Q: What surface of the target does the binder cover?

A: The target is a DUF4864 domain-containing protein from Rhodobacterales. The binder, a nanobody, covers a group of helices and the neighbouring strands and loops, where aromatic and aliphatic side chains lie among charged ones. Every structure and verdict here is computed, and none has been checked by experiment.

Q: These are the sequences, each numbered sequentially rather than by an antibody scheme.

Target: MWKIITLIVFTFCAAQAGASNNDEIKKTIENQIAAFKLNDFETAFSFATPFLKEKFGSAENFGQMVRNGYPMVWRPAKVIFLQSERYQHGHAQVVQIVDKNGKSHYLRYYMMEFDGSWHIGGVEFLRASDFSV

Starting nanobody: QVQLVESGGGLVQAGGSLRLSCAASESATNILPMGWFRQAPGPEREFVATISRSSRNIYYRNSVKGRFTISRDNAKNTVYLQMNNMKPEDTAVYYCAADLDGNKNPWQVPLYWGQGTQVTVSS

Folding the sequences together gives this model.
Amino acid sequence: MWKIITLIVFTFCAAQAGASNNDEIKKTIENQIAAFKLNDFETAFSFATPFLKEKFGSAENFGQMVRNGYPMVWRPAKVIFLQSERYQHGHAQVVQIVDKNGKSHYLRYYMMEFDGSWHIGGVEFLRASDFSV
Amino acid sequence: QVQLVESGGGLVQAGGSLRLSCAASESATNILPMGWFRQAPGPEREFVATISRSSRNIYYRNSVKGRFTISRDNAKNTVYLQMNNMKPEDTAVYYCAADLDGNKNPWQVPLYWGQGTQVTVSS
């Protein structure tokens, strides 16, 4: 005289139609590059982490750094997203940028999340030794 | 050896207060503590608060605005987090983040991290 009701709770994790972290990271990088194509350095700088914003102090200073040191990012012919991976307490996204002369540059974007938005904390050139197979 | 030292963590009742501090070791005067992050079980470290070198630019995670205050004492190379009206969801390991001066890459701020201090808020 004891009824055992075995409640099998099928927890359905509803498939989310929203973007993944990888998709949001790529979109952030794409949006910054799109802003560079318009010389909209205020919008391009808005994707930087607070630490990077403090380093440069202004969108004008940031824009000057990009034009002078990263002209392939300022004016890319083609952007190709390669592997991404967790990196310390954020994500790293490798990007191949083909410049106007057809030369490929390999860049690692260091990404951090702030209040549900992904921000760019750094960009570094990769060398062939960084990809050794 | 370069070290970041977080202190002030512990157990507090909901509605209570704690004050965290983070100082670089004296041998590491090129390290500038700049903010706090926290990690609960599961996902990534989440941003809590950052403060600029001049203290003029301060950013808070939305869920802590009005309850937490970040400040710095540049003479001591120390950053503080005053946490008031604490909630159970503030329970996490709190990490100090610091900028390492001297990186030659202009488009990067690599962060240095402390070992963390546990903060537990009981109901």

The first round is S52R+V109I. In CDR2, S52 touches target E54. In CDR3, V109 rests on target F51, L52 and K55, with a backbone hydrogen bond to G121. What happens?

A: The pair is far inferior by the score, so the start remains the working design. The prediction finds no reliable placement, leaving no contacts to explain why.

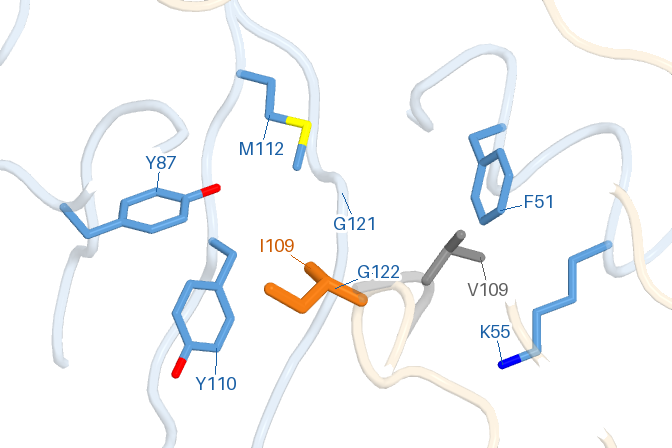
V109I near target F51, K55 and G121, with the old side chain gray, the new one orange and target residues blue. Dashes in these pictures mark polar contacts in a single prediction; only those that persist from model to model count as bonds in the text.

Q: Next is P33A+D99Q+P110E, one substitution in CDR1 and two in CDR3. None of the old residues holds a lasting contact.

A: This comes out ahead in the prediction and becomes the working design. A33 and Q99 both reach target F51, and Q99 hydrogen-bonds to its backbone. E110 stays unengaged, while the S52 contact and V109's backbone bond disappear. Fuller coverage of the F51 ring probably helps, though no substitution is tested alone.

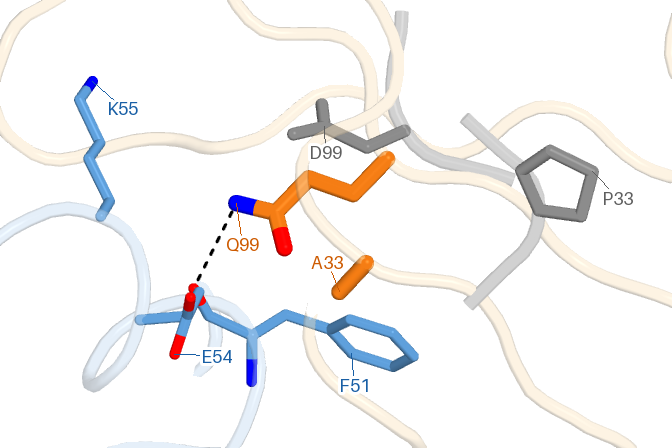
P33A and D99Q near target F51, E54 and K55, with the old binder laid onto the new pose.

Q: What about A33P+L111M? A33 touches target F51, and L111 in CDR3 lies against target F51 and M112.

A: It is predicted to destabilize the complex greatly. P33 touches target F51 and E54, but M111 misses M112, and Q99 loses its hydrogen bond. The fit around F51 may be disturbed.

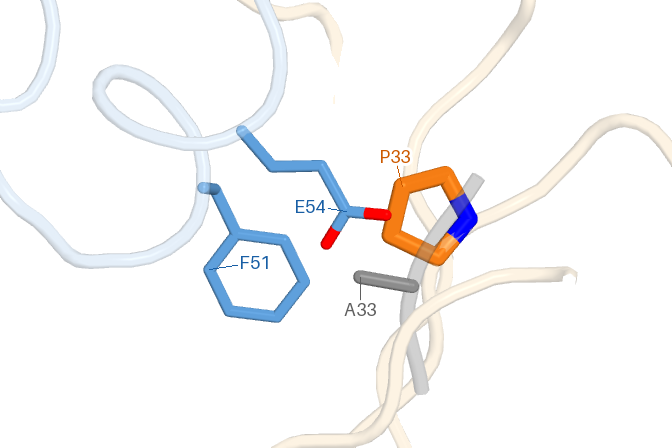
A33P beside target F51 and E54.

Q: Then K104L+W107R, both in CDR3. K104 grazes target K55. W107 nestles among target F36, L52, F62, M65, V66, Y70, V73 and V123, bonding backbone to backbone with V123.

A: The design falls far behind in the prediction. L104 holds no contact. R107 leaves the pocket for a salt bridge with target E124, close to the like charge of target R108. Emptying a hydrophobic pocket is the likely cost, as it offers a charged group little.

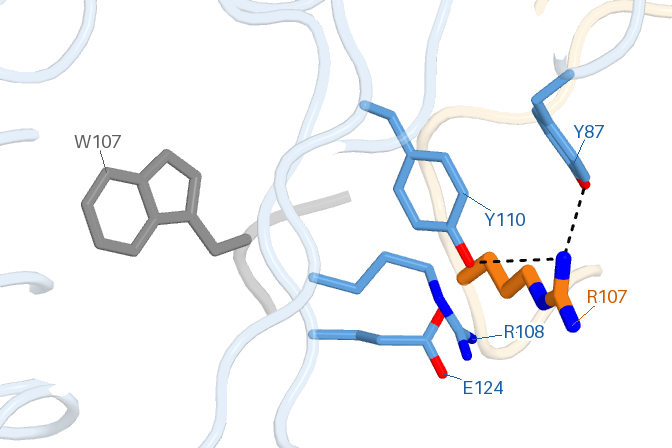
W107R near target R108, Y110 and E124, with the old binder laid onto the new pose.

Q: And W107M+Q108N? W107 fills that pocket, while Q108 touches target Y110 and G122 and bonds through its backbone to K55.

A: By the score, this is much inferior. N108 preserves those contacts. M107 stays in the pocket and touches target F56, but loses F36, L52, V66 and V73. A slender, flexible chain probably cannot fill the space as tryptophan's rings do.

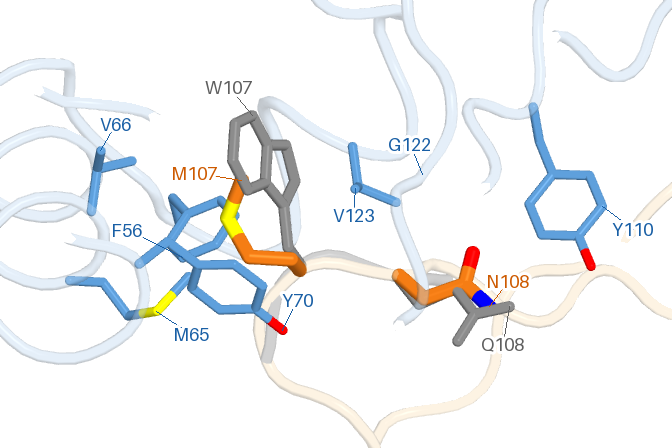
W107M and Q108N among target F56, M65, Y70, G122 and V123.

Q: How does L100G+P106A fare in CDR3? L100 has no regular partner. P106 touches target M65 and makes a backbone hydrogen bond to K55.

A: It is predicted to stabilize the complex and is carried forward. G100 makes no contact. A106 keeps the bond but loses M65, and binder N105 gives up its bonds to target K55 and Y70. Meanwhile binder A33, R53 and Q99 gain contacts with target E54. Glycine may let the loops settle there.

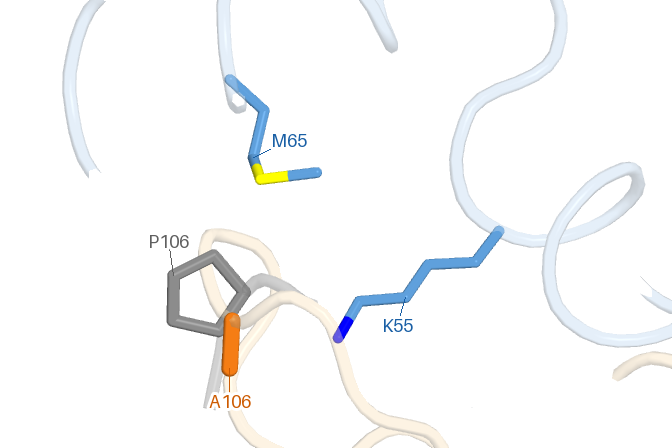
P106A near target K55 and M65.

Q: Now N103D+A106G. Both old CDR3 residues make backbone hydrogen bonds to target K55.

A: The prediction is about level, and the working design stays. G106 retains its bond, which needs no side chain. D103 only brushes K55, so the added negative charge finds no salt bridge. Binder L111 also slips off target M112.

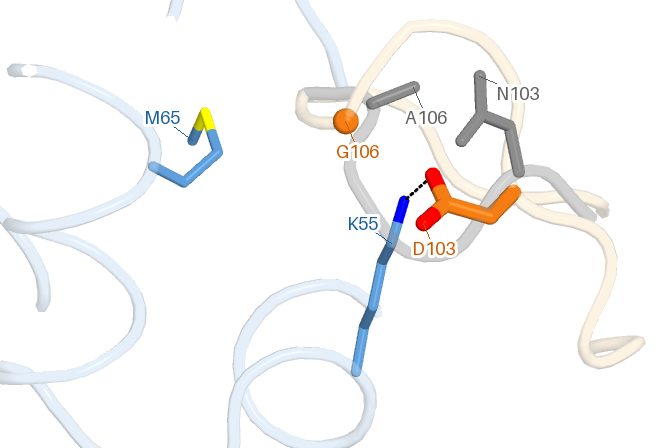
A106G and N103D near target K55 and M65.

Q: What of R53N+L111W? R53 in CDR2 has a backbone hydrogen bond to target E54, and L111 touches target F51 and M112.

A: This comes out far behind in the prediction. N53 disengages, and W111 keeps only F51. Binder A33 loses target F51 and E54, and framework F37 loses target F114. The bulky ring may push neighbouring surfaces apart.

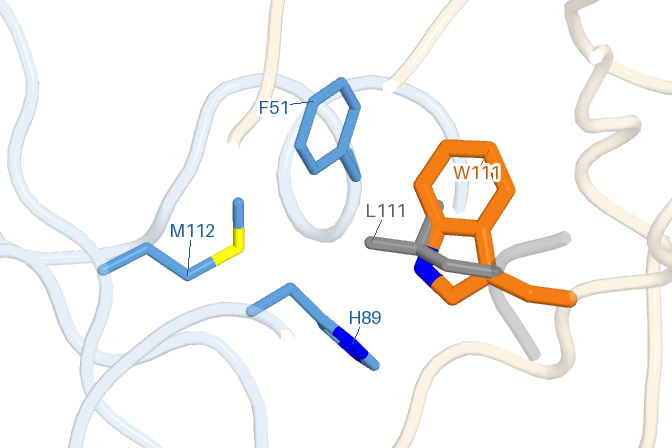
L111W near target F51, H89 and M112.

Q: The following round is V109G+L111A. Both old residues touch target F51, with V109 also on L52 and K55, and L111 on M112.

A: A large destabilization is predicted. G109 merely skims K55, A111 has no stable partner, and binder Q99 loses its bond to F51. Shortening both side chains probably leaves the hydrophobic patch poorly covered.

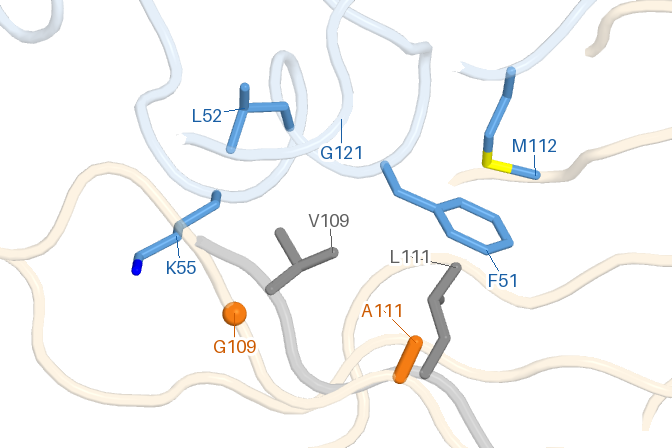
V109G and L111A near target F51, L52, K55 and M112.

Q: And Y59G+A106P? Y59 in CDR2 rests on target P50, and A106 has its backbone bond to target K55.

A: Superior by the score, this becomes the working design. G59 makes no contact, but binder T50 now touches target P50, and L32 reaches target E54. P106 regains M65, and N105 renews its backbone bond to K55. Proline may brace the loop, although removing the tyrosine could matter as much.

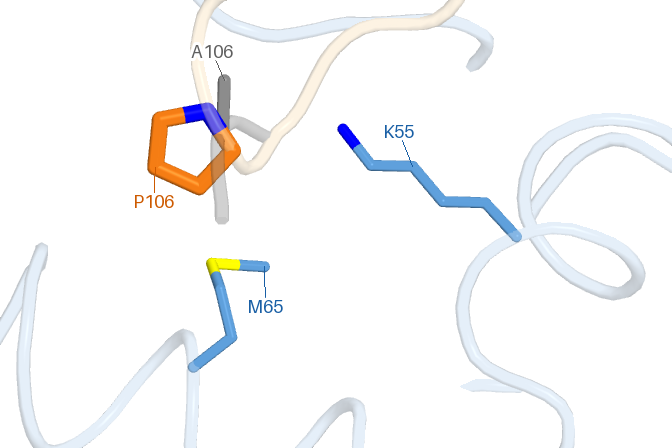
A106P near target K55 and M65.

Q: Next, A33V+S52T. A33 touches target F51 and E54, while S52 only just reaches E54.

A: The pair comes out behind in the prediction. V33 keeps both contacts and T52 leans on E54, but binder T50 loses target P50 and F51, and R53 loses its bond. The branched side chains may crowd their neighbours.

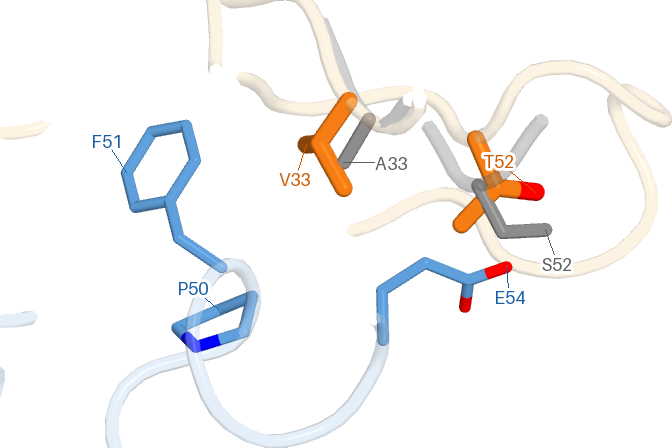
A33V and S52T near target P50, F51 and E54.

Q: What about T50W+N105V+L111F? T50 in CDR2 touches target P50 and F51. N105 hydrogen-bonds to target K55, Y70 and V123, and L111 meets target F51 and M112.

A: The combination is inferior by the score. W50 keeps its contacts, F111 loses M112, and V105 retains only the backbone bond to K55, since valine's side chain cannot hydrogen-bond. Framework links to target F114 and D115 also drop away. Any of these losses could contribute.

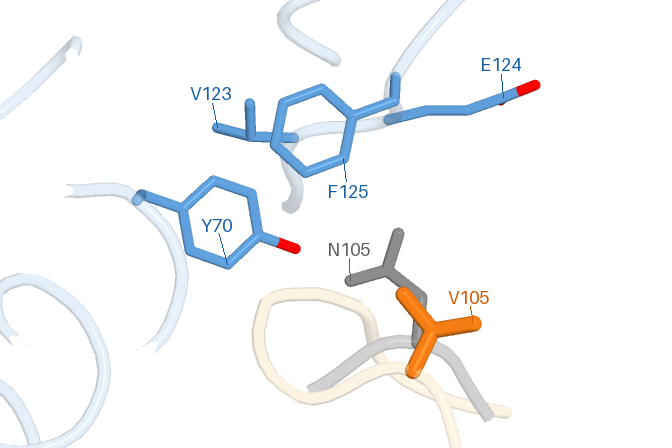
N105V near target Y70, V123 and E124.

Q: Then A33R+Q99F. Both old residues touch target F51 and E54, and Q99 bonds to the F51 backbone.

A: This is predicted to destabilize the complex. R33 adds a salt bridge to E54 and a hydrogen bond to the target P50 backbone. F99 rests on target F51 and K55 but cannot make glutamine's bond. That loss, or crowding, may outweigh the new charge pair.

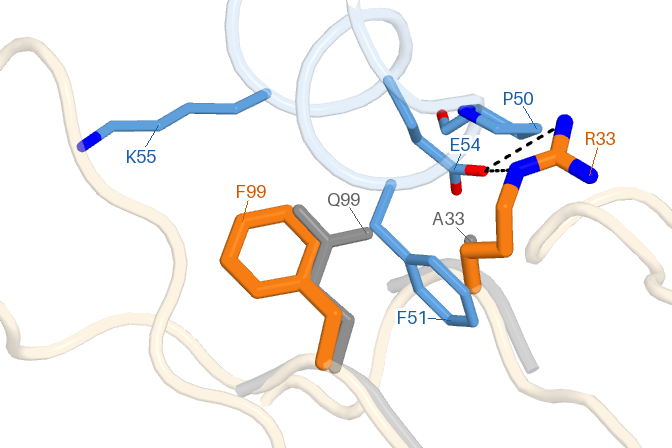
A33R and Q99F near target P50, F51, E54 and K55.

Q: How about W107F+Q108R+V109I? W107 occupies the pocket, Q108 meets target K55 and G122, and V109 touches target F51, L52 and K55.

A: It trails far behind in the prediction. F107 touches target F56 but misses F36, L52 and V73, as methionine did. Binder R108 trades its K55 bond for a salt bridge with target E124, and I109 keeps valine's contacts. An underfilled pocket is again a plausible cause.

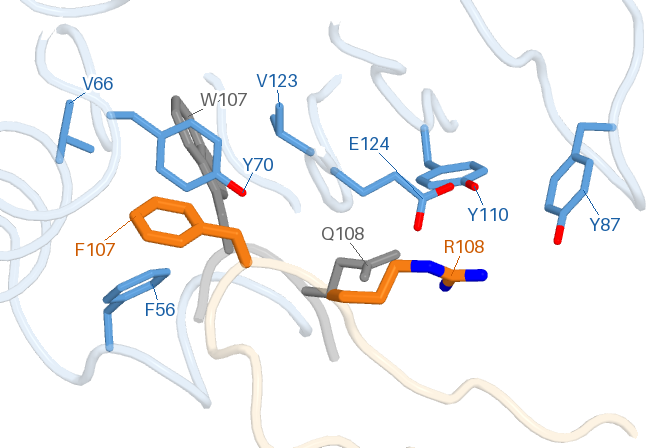
W107F and Q108R near target F56, Y70, Y110, V123 and E124.

Q: Now P106L+L111F. P106 touches target M65 and bonds to K55, while L111 lies on target F51 and M112.

A: The result is greatly inferior by the score. L106 keeps the bond without M65, and F111 keeps F51 without M112. Binder F37 loses target F114, and R61 its salt bridge to target D115. Those framework losses accompanied F111 before, suggesting that the ring shifts the binder.

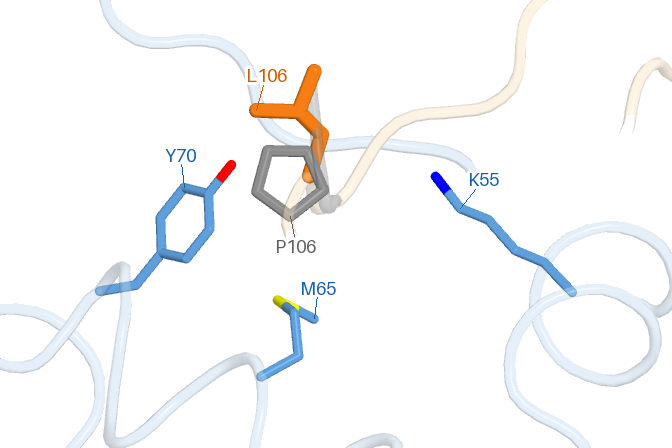
P106L near target K55, M65 and Y70.

Q: And S52E+L111Y? S52 grazes target E54, and L111 has its target F51 and M112 contacts.

A: The prediction is for a much less stable complex. Y111 keeps both contacts, but E52 puts a negative charge against target E54, which loses its contacts with binder L32, A33 and R53. Repulsion is a likely contributor.

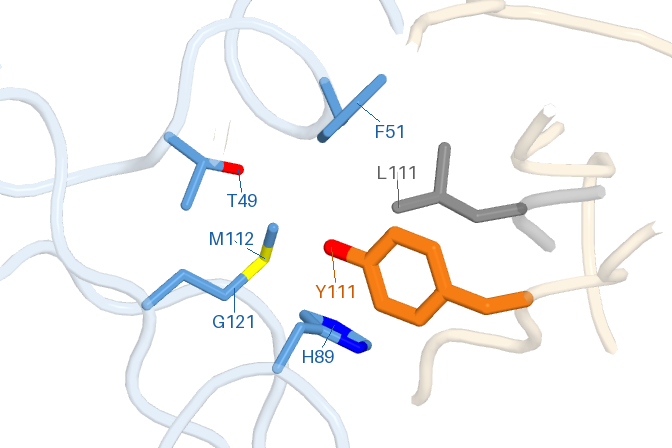
L111Y near target F51, H89 and M112.

Q: Which design is best overall?

A: The working design from the Y59G+A106P round. It carries P33A+Y59G+D99Q+L100G+P110E, with proline restored at 106. It is far superior to the start by the score, and its interface is predicted confidently.

Final nanobody: QVQLVESGGGLVQAGGSLRLSCAASESATNILAMGWFRQAPGPEREFVATISRSSRNIGYRNSVKGRFTISRDNAKNTVYLQMNNMKPEDTAVYYCAAQGDGNKNPWQVELYWGQGTQVTVSS

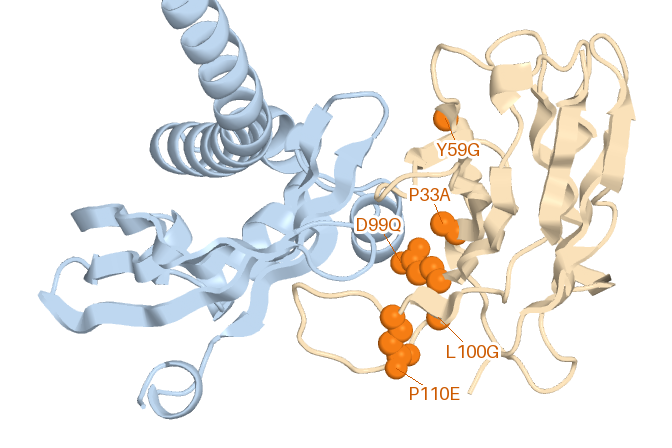
The whole final complex, with the target pale blue, the binder pale orange and side chains that differ from the start as orange spheres.

Q: What does this target want from a binder?

A: The predictions favor tryptophan at binder 107, filling the hydrophobic pocket, flanked by polar N105 and by backbone bonds from P106 and Q108 to target K55. Around target F51 they favor a small residue at binder 33, glutamine's hydrogen bond at 99, and aliphatic valine at 109 and leucine at 111. Framework F37, F47 and W113 cover the patch around target M112 and F114, while binder E44 and R61 pair with target R86 and D115. Glycine is accommodated at binder 59 and 100.

They disfavor smaller or charged residues at 107, replacements for L111, added bulk at 33 and a negative charge beside target E54. Every round combines substitutions, so these individual preferences remain inferences.